Interviewer: What is the target, and where is the binder meant to sit?

Designer: It is a cyanobacterial protein of the late competence development ComFB family, possibly just one domain. The binder, a nanobody, is modelled against a mostly helical patch with adjoining loops. All structures and binding outcomes here are computed predictions, and none has been measured.

Interviewer: The target sequence is: MDLYLNALESLVAQEVERQLQNLPPALVAYINSAQAIAYALNRLPPLYATSEEGWNKQQQKAKTQLAQQIESAVKSGLNAVLQNPLKPSTPLQLPPQTAEKYDRQILVNCPQYASVQLWP

The starting nanobody is: EVQLVESGGGLVQAGGSLRLSCVASGIISEDNAMAWYRQPPGNERDWVATIFGEKTLYADSVKGRFTVSRDNAKNTLYLQMNSLEPEDTATYYCWDFLLDIWGQGTLVTVSS

Co-folded model of the target and the binder:
Amino acid sequence: MDLYLNALESLVAQEVERQLQNLPPALVAYINSAQAIAYALNRLPPLYATSEEGWNKQQQKAKTQLAQQIESAVKSGLNAVLQNPLKPSTPLQLPPQTAEKYDRQILVNCPQYASVQLWP
Amino acid sequence: EVQLVESGGGLVQAGGSLRLSCVASGIISEDNAMAWYRQPPGNERDWVATIFGEKTLYADSVKGRFTVSRDNAKNTLYLQMNSLEPEDTATYYCWDFLLDIWGQGTLVTVSS
């Protein structure tokens, strides 16, 4: 099964990092970037693509038409995380690799798994 | 439309105390992260303290001497500054993270 990816994930992650650079390091330690990224993505339109050409077009659309919305969604996400600093929770994990190639294709349909594959 | 206005600065001798106030003149979210920064003469703006949710954080240079607090009913952020040193001389600025707005600053001068 071919990959499908939300073109916004990389742009949102980049914007989170950019805004974190403007904060004191002691404050950044209270911010879980994944929570801020997820918050922002949930407030933005989904921009899924299944081809390199489609992904490039969706990236260009996001950069030219959604830049302000991305910036605002990230700002709101960082503020929300700061209002409710990390609470005890079980982080998401990739399923064990004992699930052969078939399960890997099923995992790439999960937004969380696809995001991990594309982003360091 | 929202403005932050700092006050309470002035001249004080080393070892003295001051309390700065930052009043918001519009609607501000009660739990927004808010901070104090300061700019010593001829230098860049330095972080001093942040209040967010129920937590406070301080720069090492002021820890134990300065206390940030807020009164949401009055839309006011405070900075209590004790045991002031000449190195604390600066213009002090209030900042709201969500709105990304700054006040005009209030000058604190600490004489030796």

Numbering runs sequentially along each chain, without an antibody scheme. Each step edits the parent sequence, meaning the best design so far.

The first step changes binder Asp31 to Glu in CDR1 and Phe52 to Asp in CDR2. Asp31 touches target Gln83, while Phe52 rests against target Leu27, Tyr30, Leu82 and Pro85. What is the expected outcome?

Designer: Probably greatly diminished binding, with no reliable pose. Putting a charge into that hydrophobic patch is the likely problem, though the edits are not separated.

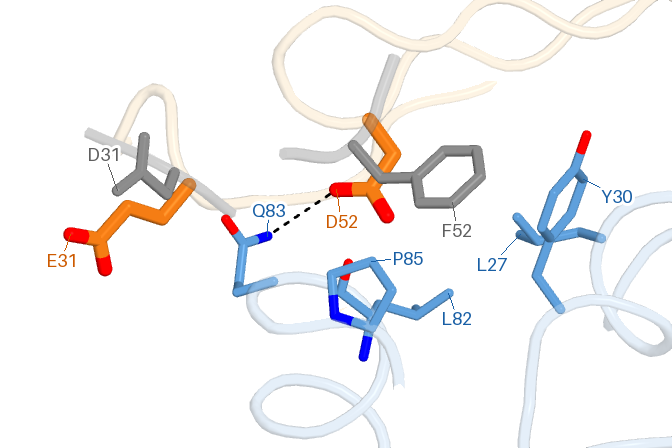
Phe52 to Asp and Asp31 to Glu near target Leu27, Tyr30, Leu82, Gln83 and Pro85, with old side chains gray, new ones orange and target residues blue. Dashes in these pictures mark polar contacts in a single prediction; the description keeps to bonds found in a majority of the models.

Interviewer: Hypothetically, would Phe52 to Tyr alone, at that same patch, make binding worse or better?

Designer: Far worse, in the prediction, and again the pose is uncertain. Tyrosine adds only a hydroxyl, so the patch may lack room or a partner for a polar group.

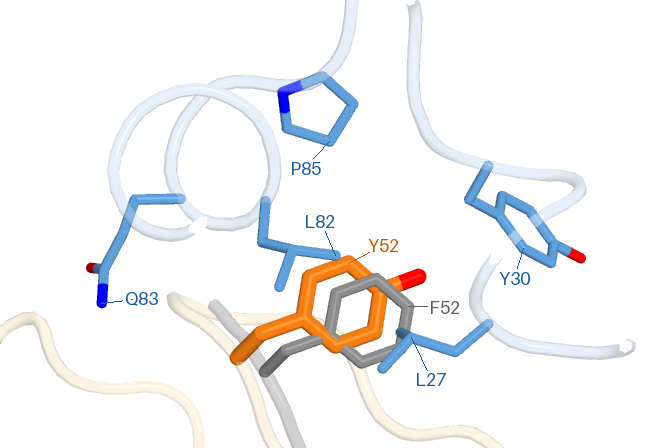
Phe52 to Tyr near target Leu27, Tyr30, Leu82 and Pro85.

Interviewer: Take Asp31 to Asn with Leu98 to Met in CDR3. Asp31 meets target Gln83, and Leu98 meets target Lys75 and Asn79. Does the pair raise, lower or preserve binding?

Designer: It roughly preserves predicted binding, so the parent stays. Asn31 only grazes Gln83, while Met98 keeps both contacts and adds target Ser76. Either both changes matter little or they offset each other.

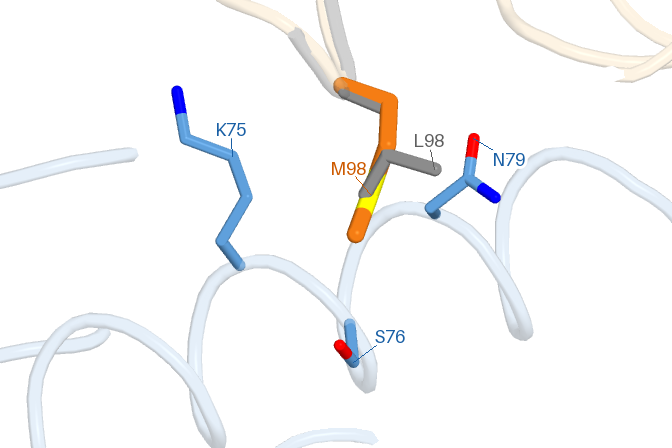
Leu98 to Met beside target Lys75, Ser76 and Asn79.

Interviewer: In CDR2, Gly53 skims target Leu82 and Gln83, and Leu57 lies against target Ala26, Leu27 and Tyr30. Do Gly53 to Met and Leu57 to Met render the binder less effective?

Designer: Yes, much less effective by prediction, with no dependable pose. Flexible methionine might fit less snugly than branched leucine, but either edit could be responsible.

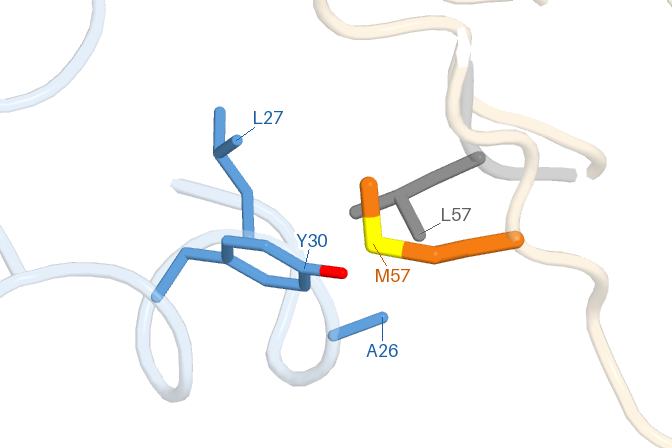
Leu57 to Met beside target Ala26, Leu27 and Tyr30.

Interviewer: In CDR3, Phe97 contacts target Leu23, Lys75, Leu78 and Asn79, with a backbone hydrogen bond to Lys75. Leu98 touches Lys75 and Asn79. Does Phe97 to Leu with Leu98 to Val enhance binding?

Designer: Yes, predicted binding improves, and this becomes the parent sequence. Leu97 touches only Lys75 and Asn79, and Val98 only Asn79. Elsewhere, binder Asp31 and Gly53 gain backbone hydrogen bonds to target Asn79 and Gln83, respectively, although binder Asp100 nears the like-charged target Glu71. The smaller pair may let the other loops settle closer.

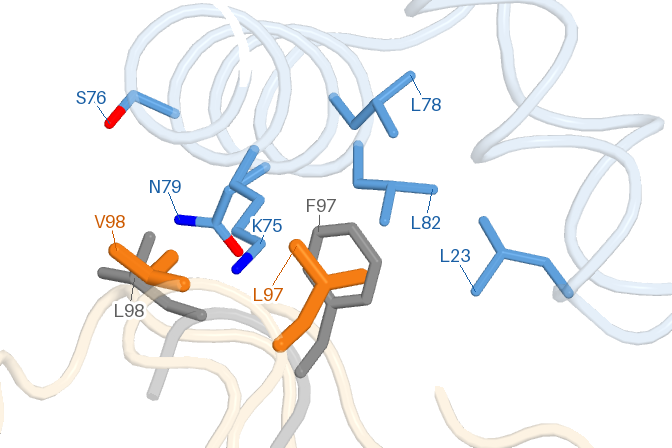
Phe97 to Leu and Leu98 to Val near target Leu23, Lys75, Leu78 and Asn79.

Interviewer: Leu97 now sits against target Lys75 and Asn79. Does Leu97 to Tyr show enhanced affinity over the parent?

Designer: No, predicted affinity is sharply diminished. Tyr97 adds contacts with target Leu23 and Leu78 and a hydrogen bond to Gln19, but binder Asp100 moves away from target Lys75 and Glu71. The ring may shift the loop, so extra contacts need not mean a better fit.

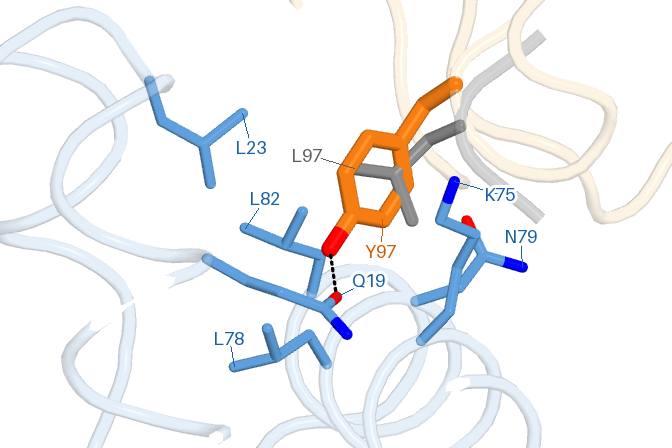
Leu97 to Tyr near target Gln19, Leu23, Lys75, Leu78 and Asn79.

Interviewer: What should we expect from Leu97 to Asp with Val98 to Thr? Both parent residues touch target Asn79, and Leu97 also meets Lys75.

Designer: Probably much weaker binding, and no convincing pose emerges. Both edits make nonpolar side chains polar, which may be costly where the interface shuts out water.

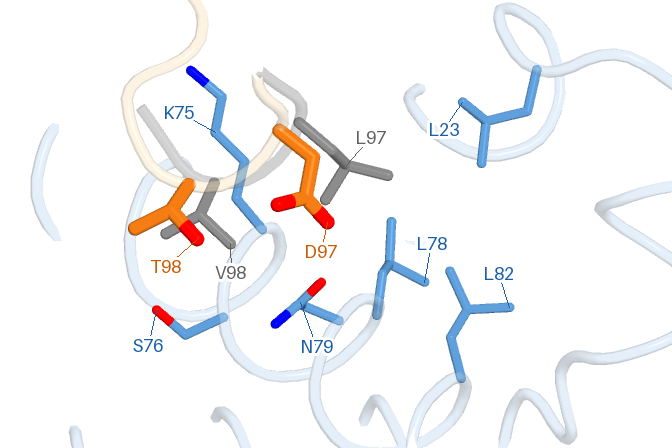
Leu97 to Asp and Val98 to Thr, laid onto the parent's pose near target Lys75, Leu78 and Asn79.

Interviewer: In this parent, Lys55 of CDR2 leans on target Tyr30. Would Lys55 to Arg make binding worse or better?

Designer: Better, according to the model, and the edit joins the parent sequence. Arg55 keeps Tyr30 and also reaches target Pro85. Its broad, flat guanidinium group plausibly covers those rings better than lysine's tip does.

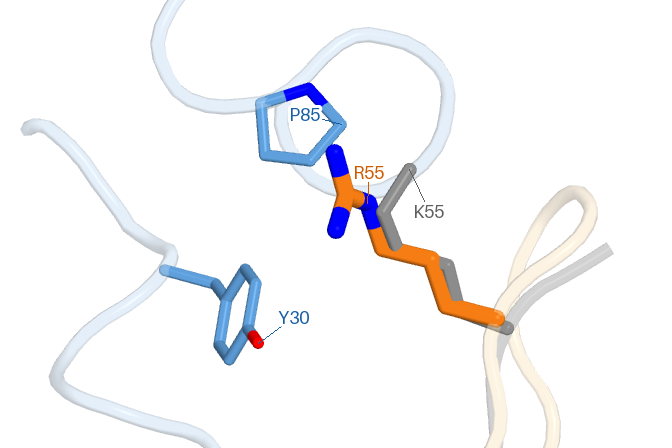
Lys55 to Arg beside target Tyr30 and Pro85.

Interviewer: Leu97 and Val98 each touch target Asn79 at this point. Does Leu97 to Phe with Val98 to Met raise, lower or preserve binding?

Designer: It lowers predicted binding substantially. Phe97 recovers its original contacts, and Met98 touches target Lys75, Ser76 and Asn79. However, binder Asp31 loses its backbone bond to Asn79, and Asp100 leaves Lys75 and Glu71. As with tyrosine, bulk here seems to disturb contacts elsewhere.

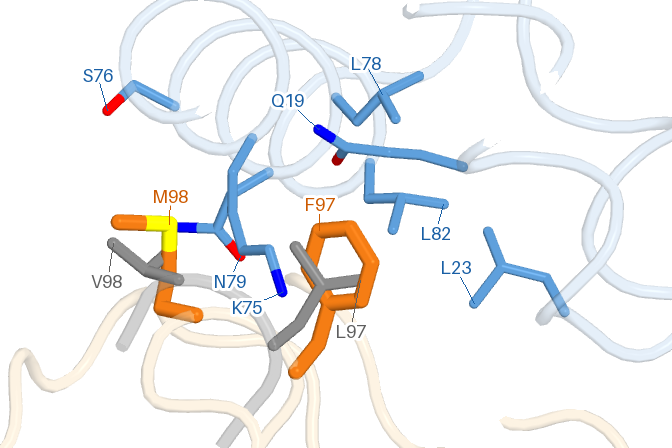
Leu97 to Phe and Val98 to Met near target Leu23, Lys75, Ser76, Leu78 and Asn79.

Interviewer: Glu54 in CDR2 has no lasting contact with the target. Does Glu54 to Gly make the binder less effective?

Designer: No, it is predicted to be about equally effective, and the parent stays. Glycine makes no stable contact either, so this side chain probably contributes little.

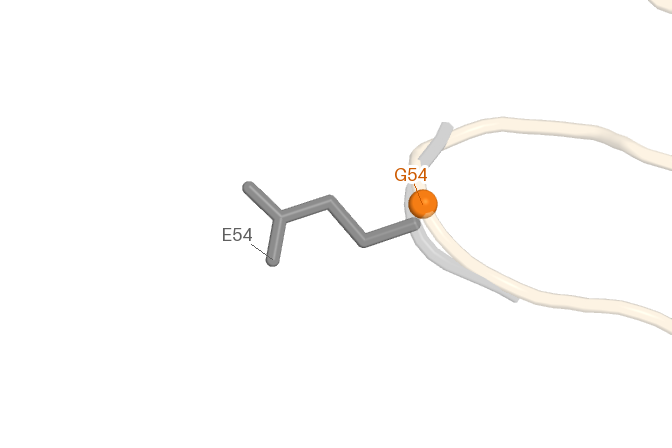
Glu54 to Gly, with no target residue close enough to be drawn.

Interviewer: Ala33 in CDR1 makes a backbone hydrogen bond to target Asn79. Does Ala33 to Thr enhance binding?

Designer: Yes, it enhances computed binding and is carried forward. Thr33 keeps that bond, adds another to Asn79 and nestles against target Leu82, while binder Leu97 lets go of Asn79. Threonine's hydroxyl and methyl seem well matched to an amide beside a leucine.

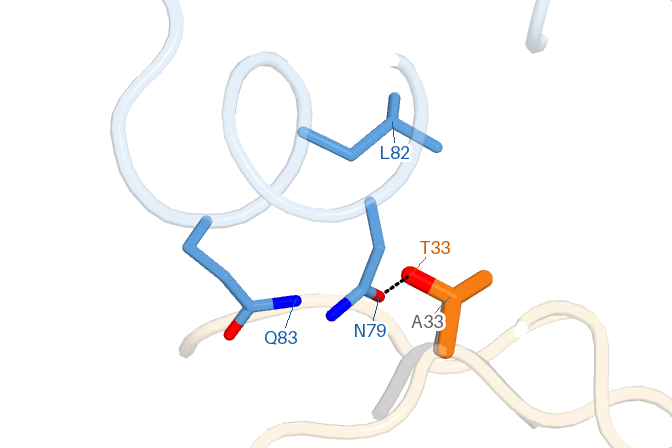
Ala33 to Thr near target Asn79, Leu82 and Gln83.

Interviewer: That leaves Leu97 touching target Lys75. Does Leu97 to Glu give higher affinity than the parent?

Designer: No, expected affinity is lower. Glu97 still lies against Lys75, but no salt bridge appears. The position probably favors nonpolar contact with lysine's hydrocarbon stem over an opposite charge.

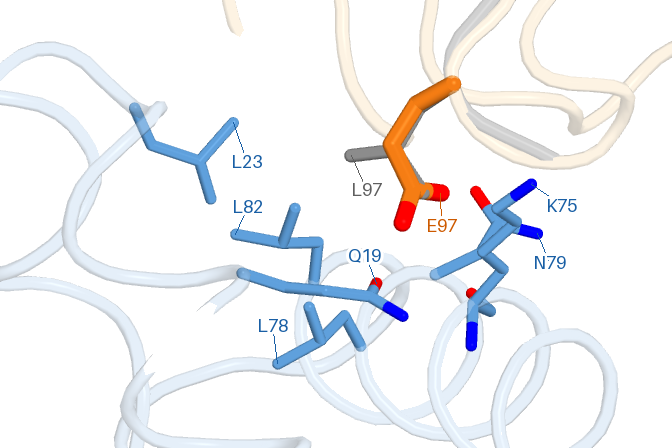
Leu97 to Glu near target Leu23, Lys75, Leu78 and Asn79.

Interviewer: Arg55 covers target Tyr30 and Pro85. What is the expected outcome of Arg55 to His?

Designer: Probably little change in binding, so arginine stays. His55 keeps Pro85 but loses Tyr30. A flat group reaching the proline may be what arginine and histidine both offer.

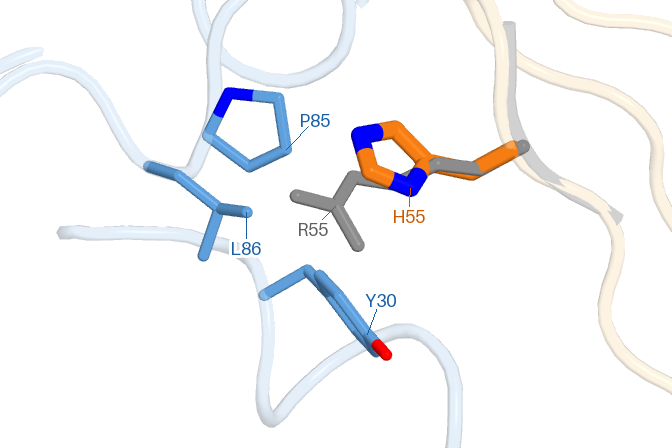
Arg55 to His near target Tyr30, Pro85 and Leu86.

Interviewer: Asn32 in CDR1 now just brushes target Asn79. Would Asn32 to Ser be worse or better?

Designer: Neither, by prediction, and it is not kept. Ser32 also only brushes Asn79. Binder Leu97 regains contact with that residue as Asp31 loses its backbone bond to it, perhaps an even trade.

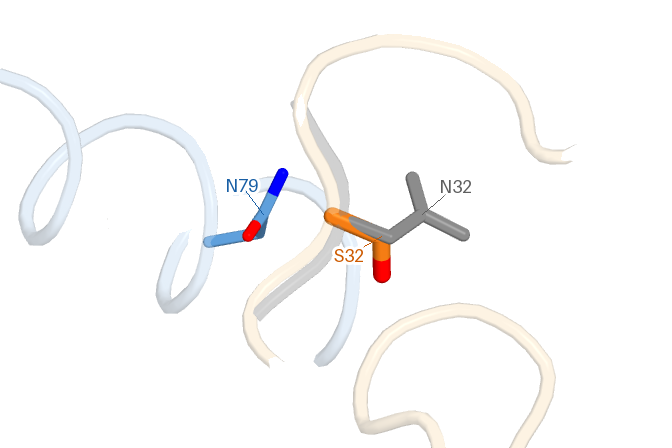
Asn32 to Ser beside target Asn79.

Interviewer: Gly53 has a backbone hydrogen bond to target Gln83. Does Gly53 to Tyr raise, lower or preserve binding?

Designer: It about preserves modelled binding, so glycine remains. Tyr53 hydrogen-bonds to the backbone and side chain of target Asn79 and touches Leu82 and Gln83. The backbone bonds from binder positions 53 and 31 to Gln83 disappear, possibly cancelling the gain. Since a large residue fits here, the earlier methionine pair is hard to blame on size at 53 alone.

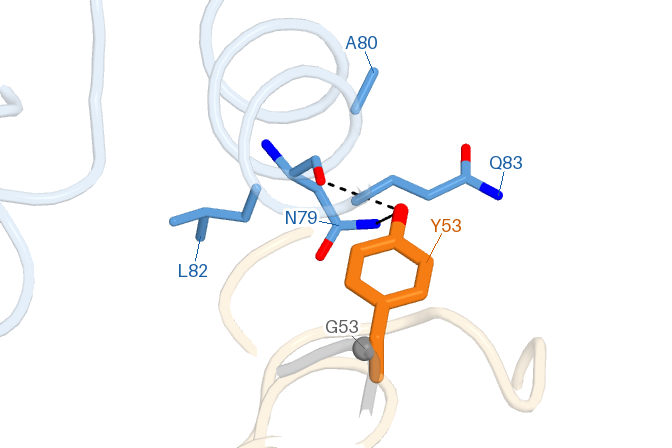
Gly53 to Tyr near target Asn79, Leu82 and Gln83.

Interviewer: Leu57 still lies against target Ala26, Leu27 and Tyr30. Does Leu57 to Ala render the binder less effective?

Designer: Yes, it is predicted to be less effective. Ala57 retains only a faint contact with Leu27, and a lone methyl is probably too short to cover this hydrophobic surface.

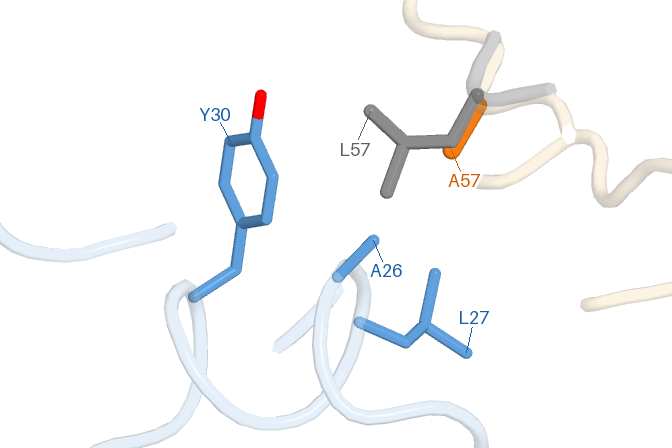
Leu57 to Ala beside target Ala26, Leu27 and Tyr30.

Interviewer: Thr33 hydrogen-bonds to target Asn79 and touches Leu82. Does Thr33 to Tyr enhance binding?

Designer: No, it greatly reduces predicted binding. Tyr33 keeps Leu82 and the backbone bond and reaches target Leu27, but the side-chain bond to Asn79 goes. Binder Thr50 loses Leu27, Asp31 loses its bond to Asn79, and Leu97 slides from Lys75 to Leu78 and Asn79. The ring likely crowds a space suited to small residues.

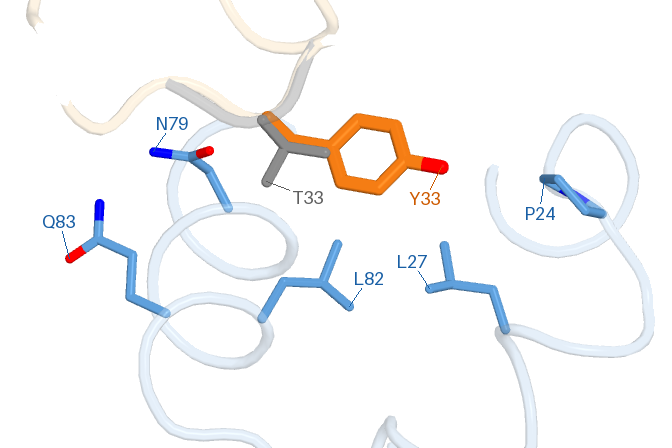
Thr33 to Tyr near target Leu27, Asn79, Leu82 and Gln83.

Interviewer: Which design is best overall?

Designer: The one carrying Ala33 to Thr, Lys55 to Arg, Phe97 to Leu and Leu98 to Val. It has a confidently modelled interface and is predicted to bind far better than the start.

Its sequence is: EVQLVESGGGLVQAGGSLRLSCVASGIISEDNTMAWYRQPPGNERDWVATIFGERTLYADSVKGRFTVSRDNAKNTLYLQMNSLEPEDTATYYCWDLVLDIWGQGTLVTVSS

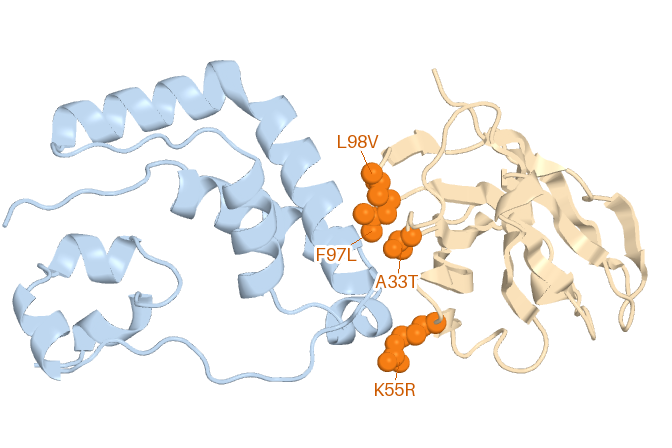
The whole final complex, with the target pale blue, the binder pale orange and side chains that differ from the start as orange spheres.

Interviewer: So what does this target want from a binder?

Designer: The predictions favor hydrophobic cover for target Leu27, Tyr30 and Leu82, supplied chiefly by binder Phe52 and Leu57, with a flat side chain such as Arg or His at 55 reaching target Pro85. Binder Trp47, Thr50 and Trp95 also cover the stretch from target Leu23 to Leu27, but are never edited.

Target Asn79 and Gln83 take hydrogen bonds from the binder backbone at 31, 33 and 53, and small, hydroxyl-bearing Thr33 adds another. Near target Lys75 and Asn79, the compact nonpolar pair Leu97 and Val98 fares best, and in the final model binder Asp100 forms a salt bridge with Lys75 despite nearby Glu71. Positions 32, 53 and 54 tolerate the single edits tried.

The predictions argue against polar groups at 52, trimming 57 to alanine, tyrosine at 33, and aromatic or acidic residues at 97. A side chain's extra contacts seem to help only when the rest of the interface stays well seated.